The target is a bacterial putative pre-16S rRNA nuclease: MRILAVDPGMKRIGLALCDELEISVRPLVVLTARGVKRDAQAIAELARAHQVGRIVVGLPLNMDGTVGPSARRARKLAHRLRALTGLPVSLWDERLTSVEAEMLLRERGERPTPERVDQVAACVILQDFLTALRSDRAAIGGRGDHGATSLEGPS

The starting binder is a nanobody: DVQLVESGGGLVQPGGSLRLSCAASGRITSNTNMGWFRQAPGKEREFIGAILWRDGVTYYALSEKGRFTISRDNSKNTLYLQMNSLRPEDTAVYYCAAWELIIDFDSTQSNYWGQGTLVTVSS

The predicted pose of the binder on its target:
């Protein structure tokens, strides 16, 4: 199914899309934030135009796990998207997404400018969400994955 | 659910080193992150750094100046914080935390917390 990821920044909103087979992830667009109501309408139109079957919205919690103003806004956006589209909407913890996006850009030999980080952050959210879905499906259907609870050495 | 138990806190002289441990038990998956926080008296809880459980990548707060290192032991389900060149300002209760990446709409927080371990840096 096509899944749309939303990185709901205060000034910019990153969007990413996967294919029907959930294999490839690509950036879709970066929107200028214009308020939750207008942003939800714009994203809902894009979801319809691209035949999206599920939306995942990043939730920028404070590092201590509490809900600050950015996370409150993102939750309102997610609720409006669910109401406007009738689609399943998931929330995704994005506290470390910007750091992951920076590391991804550096691995590619790119400078992790704020603009480039914003462009790839929605892709990071979507890729990680797809990985999590595969892990949950495997855990439900299988057992004895002895690597699921282990810690690796220093990275 | 996840349970976390910190250990290794204590009294240490300025310039000294200390290694904290966090033994994790319960449900830890590739969708679980872990990290270290601290709280000095009268201050808000401060993020130190985290490790992504799935790929083992470590991240540190921007204020971190390279004196602390996060690592893990696969065989013991244990997260470590190595603290070097300790200063009196590092005196705090140190907390291990874990959080799931998929969040319930109704949740106001997603962290599991340990009880904390006290580190005192004093002459």
């Amino acid at each position: 199914m096509r899944i749309l990821a939303v990185d709901p920044g205060m000034k910019r909103i990153g969007l990413a899309l996967c294919d029907e087979l959930e294999i490839s992830v690509r950036p879709l667009v970066v929107l200028t934030a214009r308020g939750v109501k207008r942003d939800a309408q714009a994203i809902a139109e894009l979801a319809r135009a691209h035949q999206v079957g599920r939306i995942v919205v990043g939730l920028p919690l404070n590092m201590d796990g509490t809900v600050g103003p950015s996370a409150r806004r993102a939750r309102k956006l997610a609720h409006r998207l669910r109401a406007l589209t009738g689609l399943p909407v998931s929330l995704w913890d994005e506290r470390l997404t910007s750091v992951e996006a920076e590391m991804l850009l550096r691995e590619r030999g790119e400078r992790p400018t704020p603009e480039r980080v914003d462009q790839v952050a929605a892709c990071v959210i979507l890729q990680d969400f797809l990985t999590a879905l595969r892990s949950d499906r495997a855990a439900i259907g299988g057992r004895g994955d002895h690597g699921a609870t282990s810690l690796e050495g220093p990275s | 659910d996840v349970q976390l138990v910190e250990s290794g806190g204590g009294l240490v002289q300025p310039g000294g080193s200390l290694r904290l441990s966090c033994a994790a038990s319960g449900r830890i998956t590739s969708n679980t992150n872990m990290g270290w926080f601290r709280q000095a008296p009268g201050k808000e809880r401060e993020f130190i750094g985290a490790i992504l459980w799935r790929d083992g990548v470590t991240y540190y707060a921007l204020s971190e100046k390279g004196r602390f290192t996060i690592s893990r032991d696969n065989s013991k389900n244990t997260l470590y914080l190595q603290m070097n060149s300790l200063r009196p300002e590092d005196t705090a209760v140190y907390y291990c935390a874990a959080w799931e990446l998929i969040i319930d709409f109704d949740s106001t927080q997603s962290n599991y917390w340990g009880q904390g371990t006290l580190v005192t840096v004093s002459s």

The site centres on the target strand Val89 to Asp93. Around it lie a patch formed by Leu59, Leu61, Met63 and Val67, and helices bearing Arg75 to Arg82, Arg95 to Arg106, and Phe129 to Asp136. Both chains are numbered sequentially, without antibody conventions. All structures here are computed models, and the binding outcomes are predicted from them rather than measured. Each mutant is compared with the parent sequence, meaning the best design so far.

## Mutant 1: W99Y

Trp99, in the binder's CDR3 loop, rests against target Arg95. Does W99Y leave binding intact?

Prediction: No, it severely impairs modelled binding. The mutant cannot be placed reliably on the target, so its contacts are unknown. Tryptophan's larger ring system may cover the arginine better than tyrosine's does. Trp99 stays.

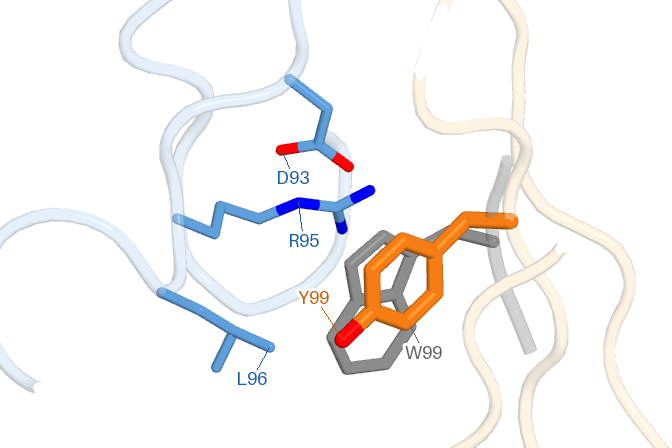
W99Y beside target Asp93, Arg95 and Leu96, with the old side chain gray, the new one orange and target residues blue. Here and below, any dashes link polar atoms that lie close in one sampled model; the text counts only contacts that most of the models share.

## Mutant 2: N31M

Binder Asn31, in CDR1, lies against target Ala132. Is N31M a gain-of-affinity mutation?

Prediction: No, it reduces predicted affinity. No dependable binding orientation emerges, so it is only a guess that a short polar side chain suits this helix better than a long nonpolar one. Asn31 stays.

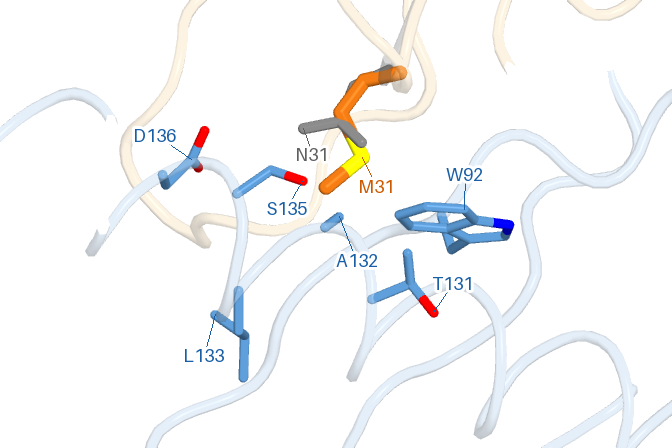
N31M overlaid on the parent's pose, near target Ala132, Ser135 and Asp136.

## Mutant 3: S110F

Binder Ser110, in CDR3, only grazes target Leu61, Gly65 and Arg95. Does S110F make the binder less effective?

Prediction: No, it is expected to bind far more effectively. The ring settles against target Leu59, Leu61 and Val67, probably burying a hydrophobic patch that serine left exposed. S110F joins the parent sequence.

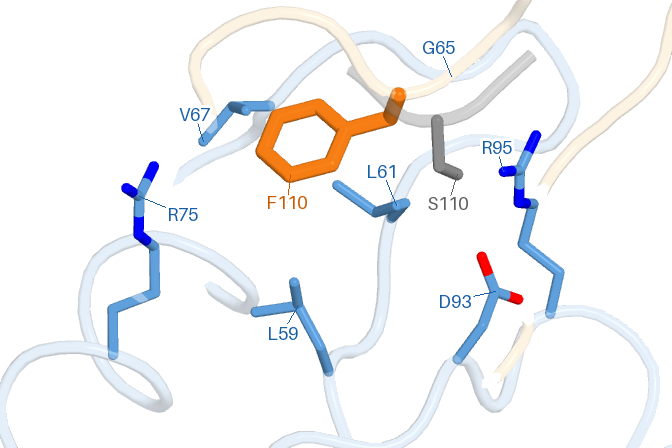
S110F with target Leu59, Leu61, Val67 and Arg95.

## Mutant 4: N33V

Binder Asn33, in CDR1, makes marginal contact with target Leu96. Should N33V be prioritized when choosing binders to make?

Prediction: Yes, computed binding rises. Valine nestles against Leu96, the binder shifts, and its Tyr59 reaches target Glu100. A nonpolar side chain likely suits the leucine better than an amide does, though the shift may also contribute. The parent sequence now carries N33V/S110F.

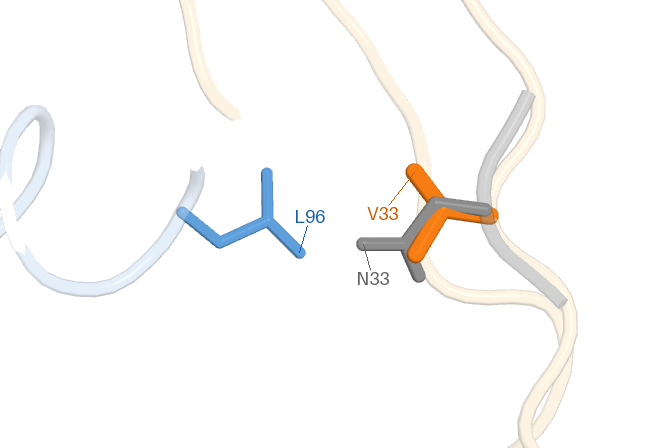
N33V next to target Leu96.

## Mutant 5: S30R

Binder Ser30, in CDR1, brushes target Ser135. Is S30R an improvement over the parent sequence?

Prediction: No, the two are on par in the model. Arginine also only skims Ser135, so its length and charge seem to add little. Elsewhere, binder Arg54 meets target Thr131, while binder Ile102 leaves target Phe129. Ser30 is kept.

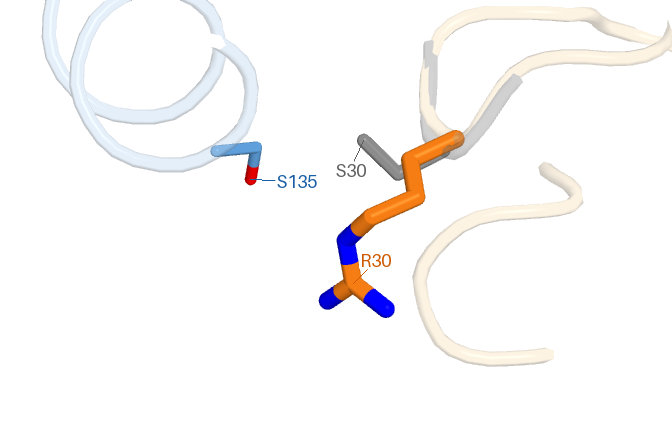
S30R next to target Ser135.

## Mutant 6: S30N

The same binder serine, in light contact with target Ser135, now becomes asparagine. Does S30N leave binding intact?

Prediction: Yes, predicted binding is essentially untouched. Asn30 hydrogen-bonds to Ser135, and the backbone of binder Phe105 to target Arg75. Such bonds may merely replace ones made with water. The mutation is not carried forward.

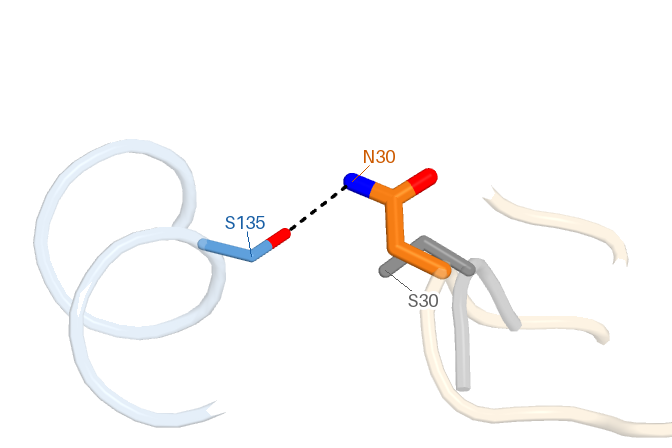
S30N next to target Ser135.

## Mutant 7: D104G

Binder Asp104, in CDR3, scarcely reaches target Leu91. Does D104G bring a gain in affinity?

Prediction: No, computed affinity is about the same. Glycine makes glancing contact with target Leu91, Gly153 and Pro154, and binder Ile102 parts from target Phe129. The acidic side chain apparently contributes little. The parent sequence stands.

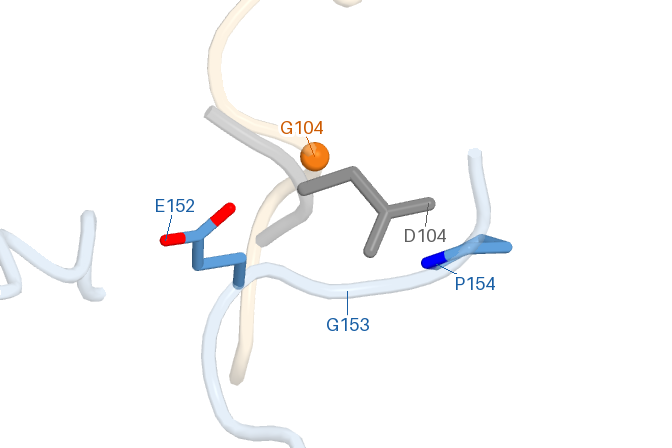
D104G near target Glu152, Gly153 and Pro154.

## Mutant 8: F110L

Binder Phe110 covers target Leu59, Leu61 and Val67. Does F110L render the binder less effective?

Prediction: No, it is modelled as about equally effective. Leucine keeps only Leu61 of that patch. Binder Trp99 loses contact with target Asp93, and binder Ser107 loses its backbone hydrogen bond to target Arg75, while binder Leu62 gains one to target Arg106. Hydrophobic character seems to matter more here than an aromatic ring. Phe110 remains.

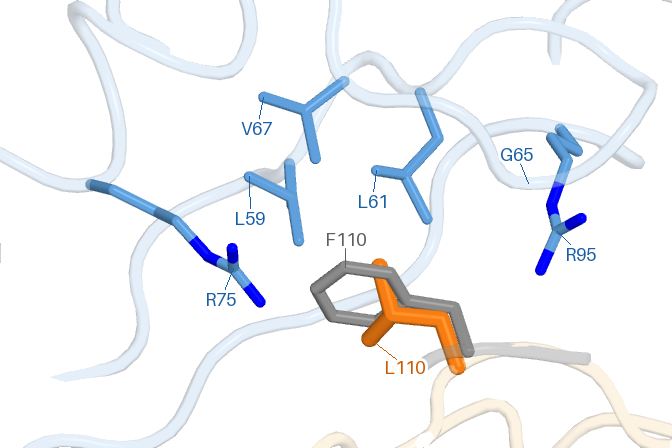
F110L among target Leu59, Leu61 and Val67.

## Mutant 9: W99S

In the current parent sequence, Trp99 lies against target Asp93 and Arg95. Does W99S deserve priority among binders to make?

Prediction: No, expected binding falls sharply. The model gives no trustworthy placement for this mutant. Serine probably leaves empty the space that the broad indole ring fills. Trp99 is retained.

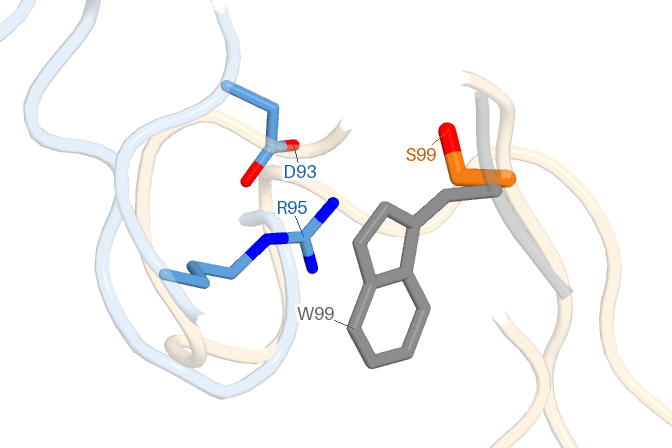
W99S overlaid on the parent's pose, with target Asp93 and Arg95.

## Mutant 10: W99Y

Tyrosine again replaces the binder tryptophan beside target Asp93 and Arg95, this time with N33V/S110F present. Is W99Y an improvement over this parent sequence?

Prediction: No, it is a step backward in modelled binding. Tyr99 touches both target residues, while binder Arg54 gains target Thr131 and binder Ile102 loses target Phe129. The improved interface may now hold the binder in place, but the smaller ring still seems an incomplete substitute. Trp99 stays.

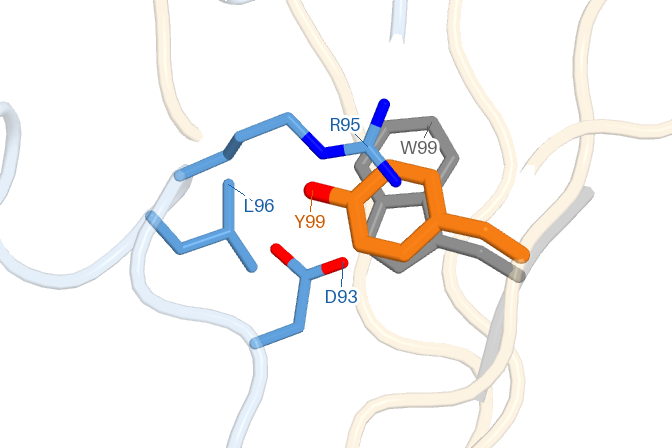
W99Y with target Asp93, Arg95 and Leu96.

## Mutant 11: V33W

Binder Val33 sits against target Leu96. Does V33W leave binding intact?

Prediction: No, it impairs predicted binding. Tryptophan still contacts Leu96, and binder Arg54 and Tyr59 pick up target Thr131 and Met103, respectively. These contacts do not explain the loss, although the ring may be too bulky to fit comfortably. Val33 is kept.

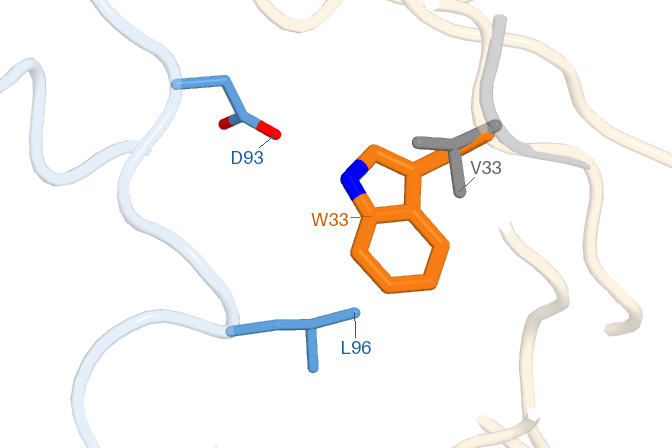
V33W beside target Asp93 and Leu96.

## Mutant 12: L101F

Binder Leu101, in CDR3, leans on target Trp92 and shares a backbone hydrogen bond with target Asp93. Is L101F a gain-of-affinity mutation?

Prediction: No, computed affinity drops. Phenylalanine preserves both interactions, but binder Asn31 loses target Ala132 and its hydrogen bond to target Asp136, and binder Ile102 loses target Phe129. A backbone hydrogen bond forms between binder Phe105 and target Arg75. The larger residue may push its neighbours off the helix carrying Ala132. Leu101 stays.

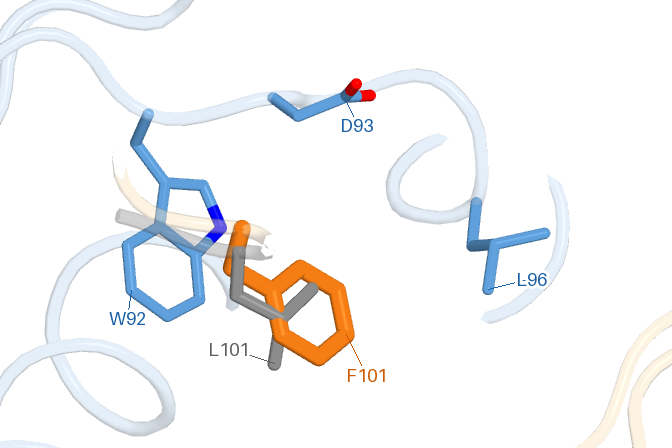
L101F with target Trp92, Asp93 and Leu96.

## Mutant 13: F105V

Binder Phe105, in CDR3, lies between target Ala78, His79 and Arg82 on a helix and Val89 and Leu91 on the strand. Does F105V make the binder less effective?

Prediction: No, it is expected to bind more effectively. Valine contacts target Ala78, His79, Val89, Ser90 and Leu91, and its backbone hydrogen-bonds to His79. The binder repositions: its Asp106 forms a salt bridge with target Arg82 and its Phe110 reaches target Arg75, while its Trp99 and Ile103 give up target Asp93 and Leu59, respectively. The smaller side chain plausibly lets the loop seat better against the helix. F105V joins the parent sequence.

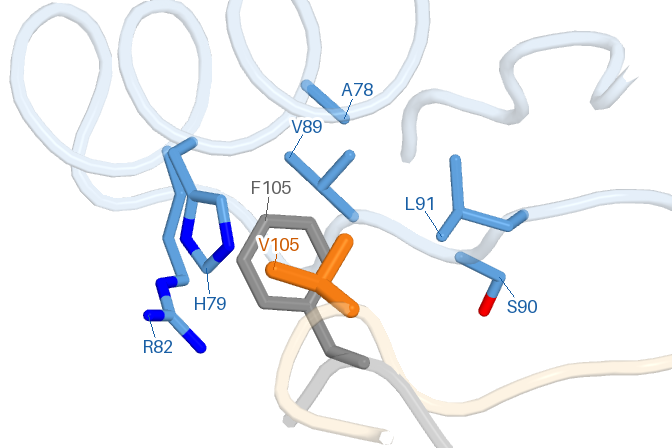
F105V among target Ala78, His79, Arg82, Val89 and Leu91.

## Mutant 14: N111R

Binder Asn111, in CDR3, hydrogen-bonds to target Arg95 and to the backbone of target Asp64. Should N111R be prioritized?

Prediction: No, modelled binding falls. Arginine keeps the Asp64 bond and touches target Gly65, but no longer bonds to Arg95, which instead engages the backbone of binder Phe110. Replacing a neutral partner of Arg95 with another positive charge is a likely cost. Asn111 remains.

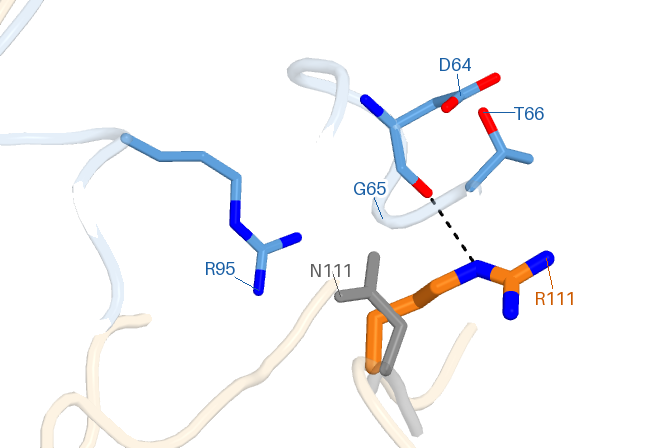
N111R near target Asp64, Gly65 and Arg95.

## Mutant 15: F110Y

Binder Phe110 now contacts target Leu59, Leu61, Val67 and Arg75. Is F110Y an improvement over the parent sequence?

Prediction: No, predicted binding is on par. Tyrosine covers the same hydrophobic patch and hydrogen-bonds to Arg75, which loses its bond to binder Ser107. Binder Trp99 regains target Asp93, while binder Val105 loses target Leu91. These exchanges appear to cancel, and Phe110 is kept.

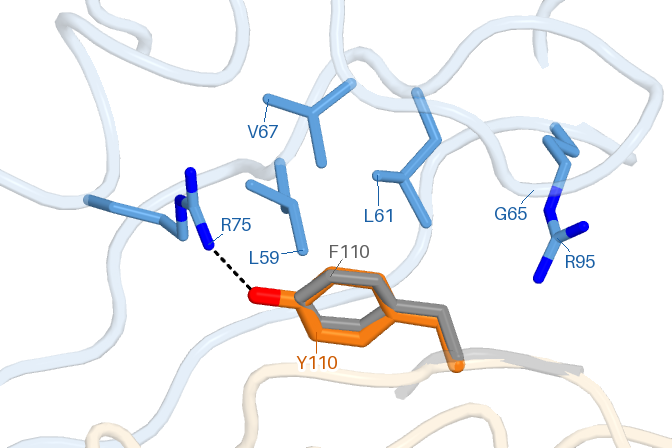
F110Y with target Leu59, Leu61, Val67 and Arg75.

## Mutant 16: F110D

Aspartate replaces the binder ring that lies over target Leu59, Leu61, Val67 and Arg75. Does F110D leave binding intact?

Prediction: No, it weakens computed binding. Asp110 forms a salt bridge with Arg75 but abandons the hydrophobic residues. The charge pair probably cannot repay the loss of buried nonpolar surface. Phe110 stays.

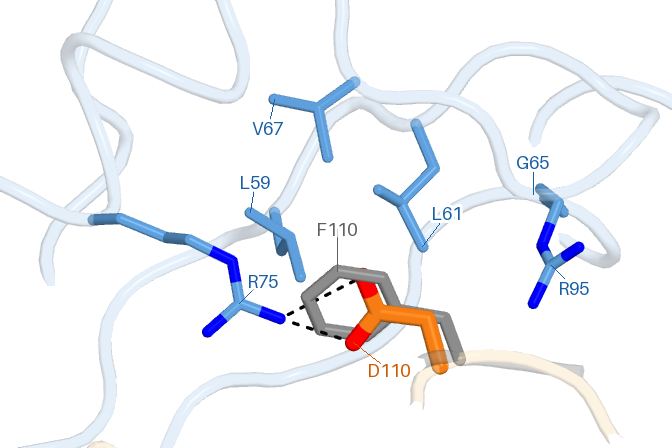
F110D with target Leu59, Leu61, Val67 and Arg75.

## What this target wants from a binder

The best design overall carries N33V/F105V/S110F and is predicted to bind far better than the start, with a confidently modelled interface: DVQLVESGGGLVQPGGSLRLSCAASGRITSNTVMGWFRQAPGKEREFIGAILWRDGVTYYALSEKGRFTISRDNSKNTLYLQMNSLRPEDTAVYYCAAWELIIDVDSTQFNYWGQGTLVTVSS

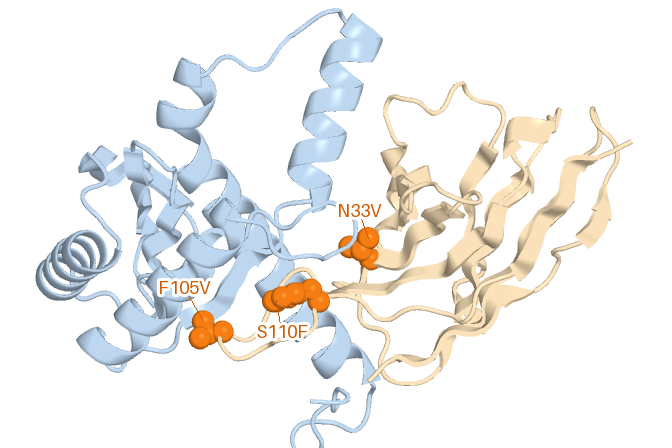
The whole complex, with the target pale blue, the binder pale orange and the N33V/F105V/S110F side chains as orange spheres.

The predictions favor an interface carried mainly by CDR3. Binder Leu101 and Ile103 pair backbone to backbone with target Asp93 and Leu91, and binder Trp99 covers target Arg95. Binder position 110 needs a sizeable, largely hydrophobic side chain for the patch around target Leu61, with phenylalanine, leucine and tyrosine serving about equally. Compact valines are favored at binder position 33, against target Leu96, and at 105, between helix and strand. Asparagines at binder positions 31 and 111 supply hydrogen bonds, while 30 and 104 are indifferent to the mutations tried.

In the binder, the predictions argue against shrinking Trp99, placing large aromatic rings at 33, 101 or 105, and using methionine at 31, arginine at 111, or serine or aspartate at 110. An added hydrogen bond or salt bridge does not by itself ensure better predicted binding.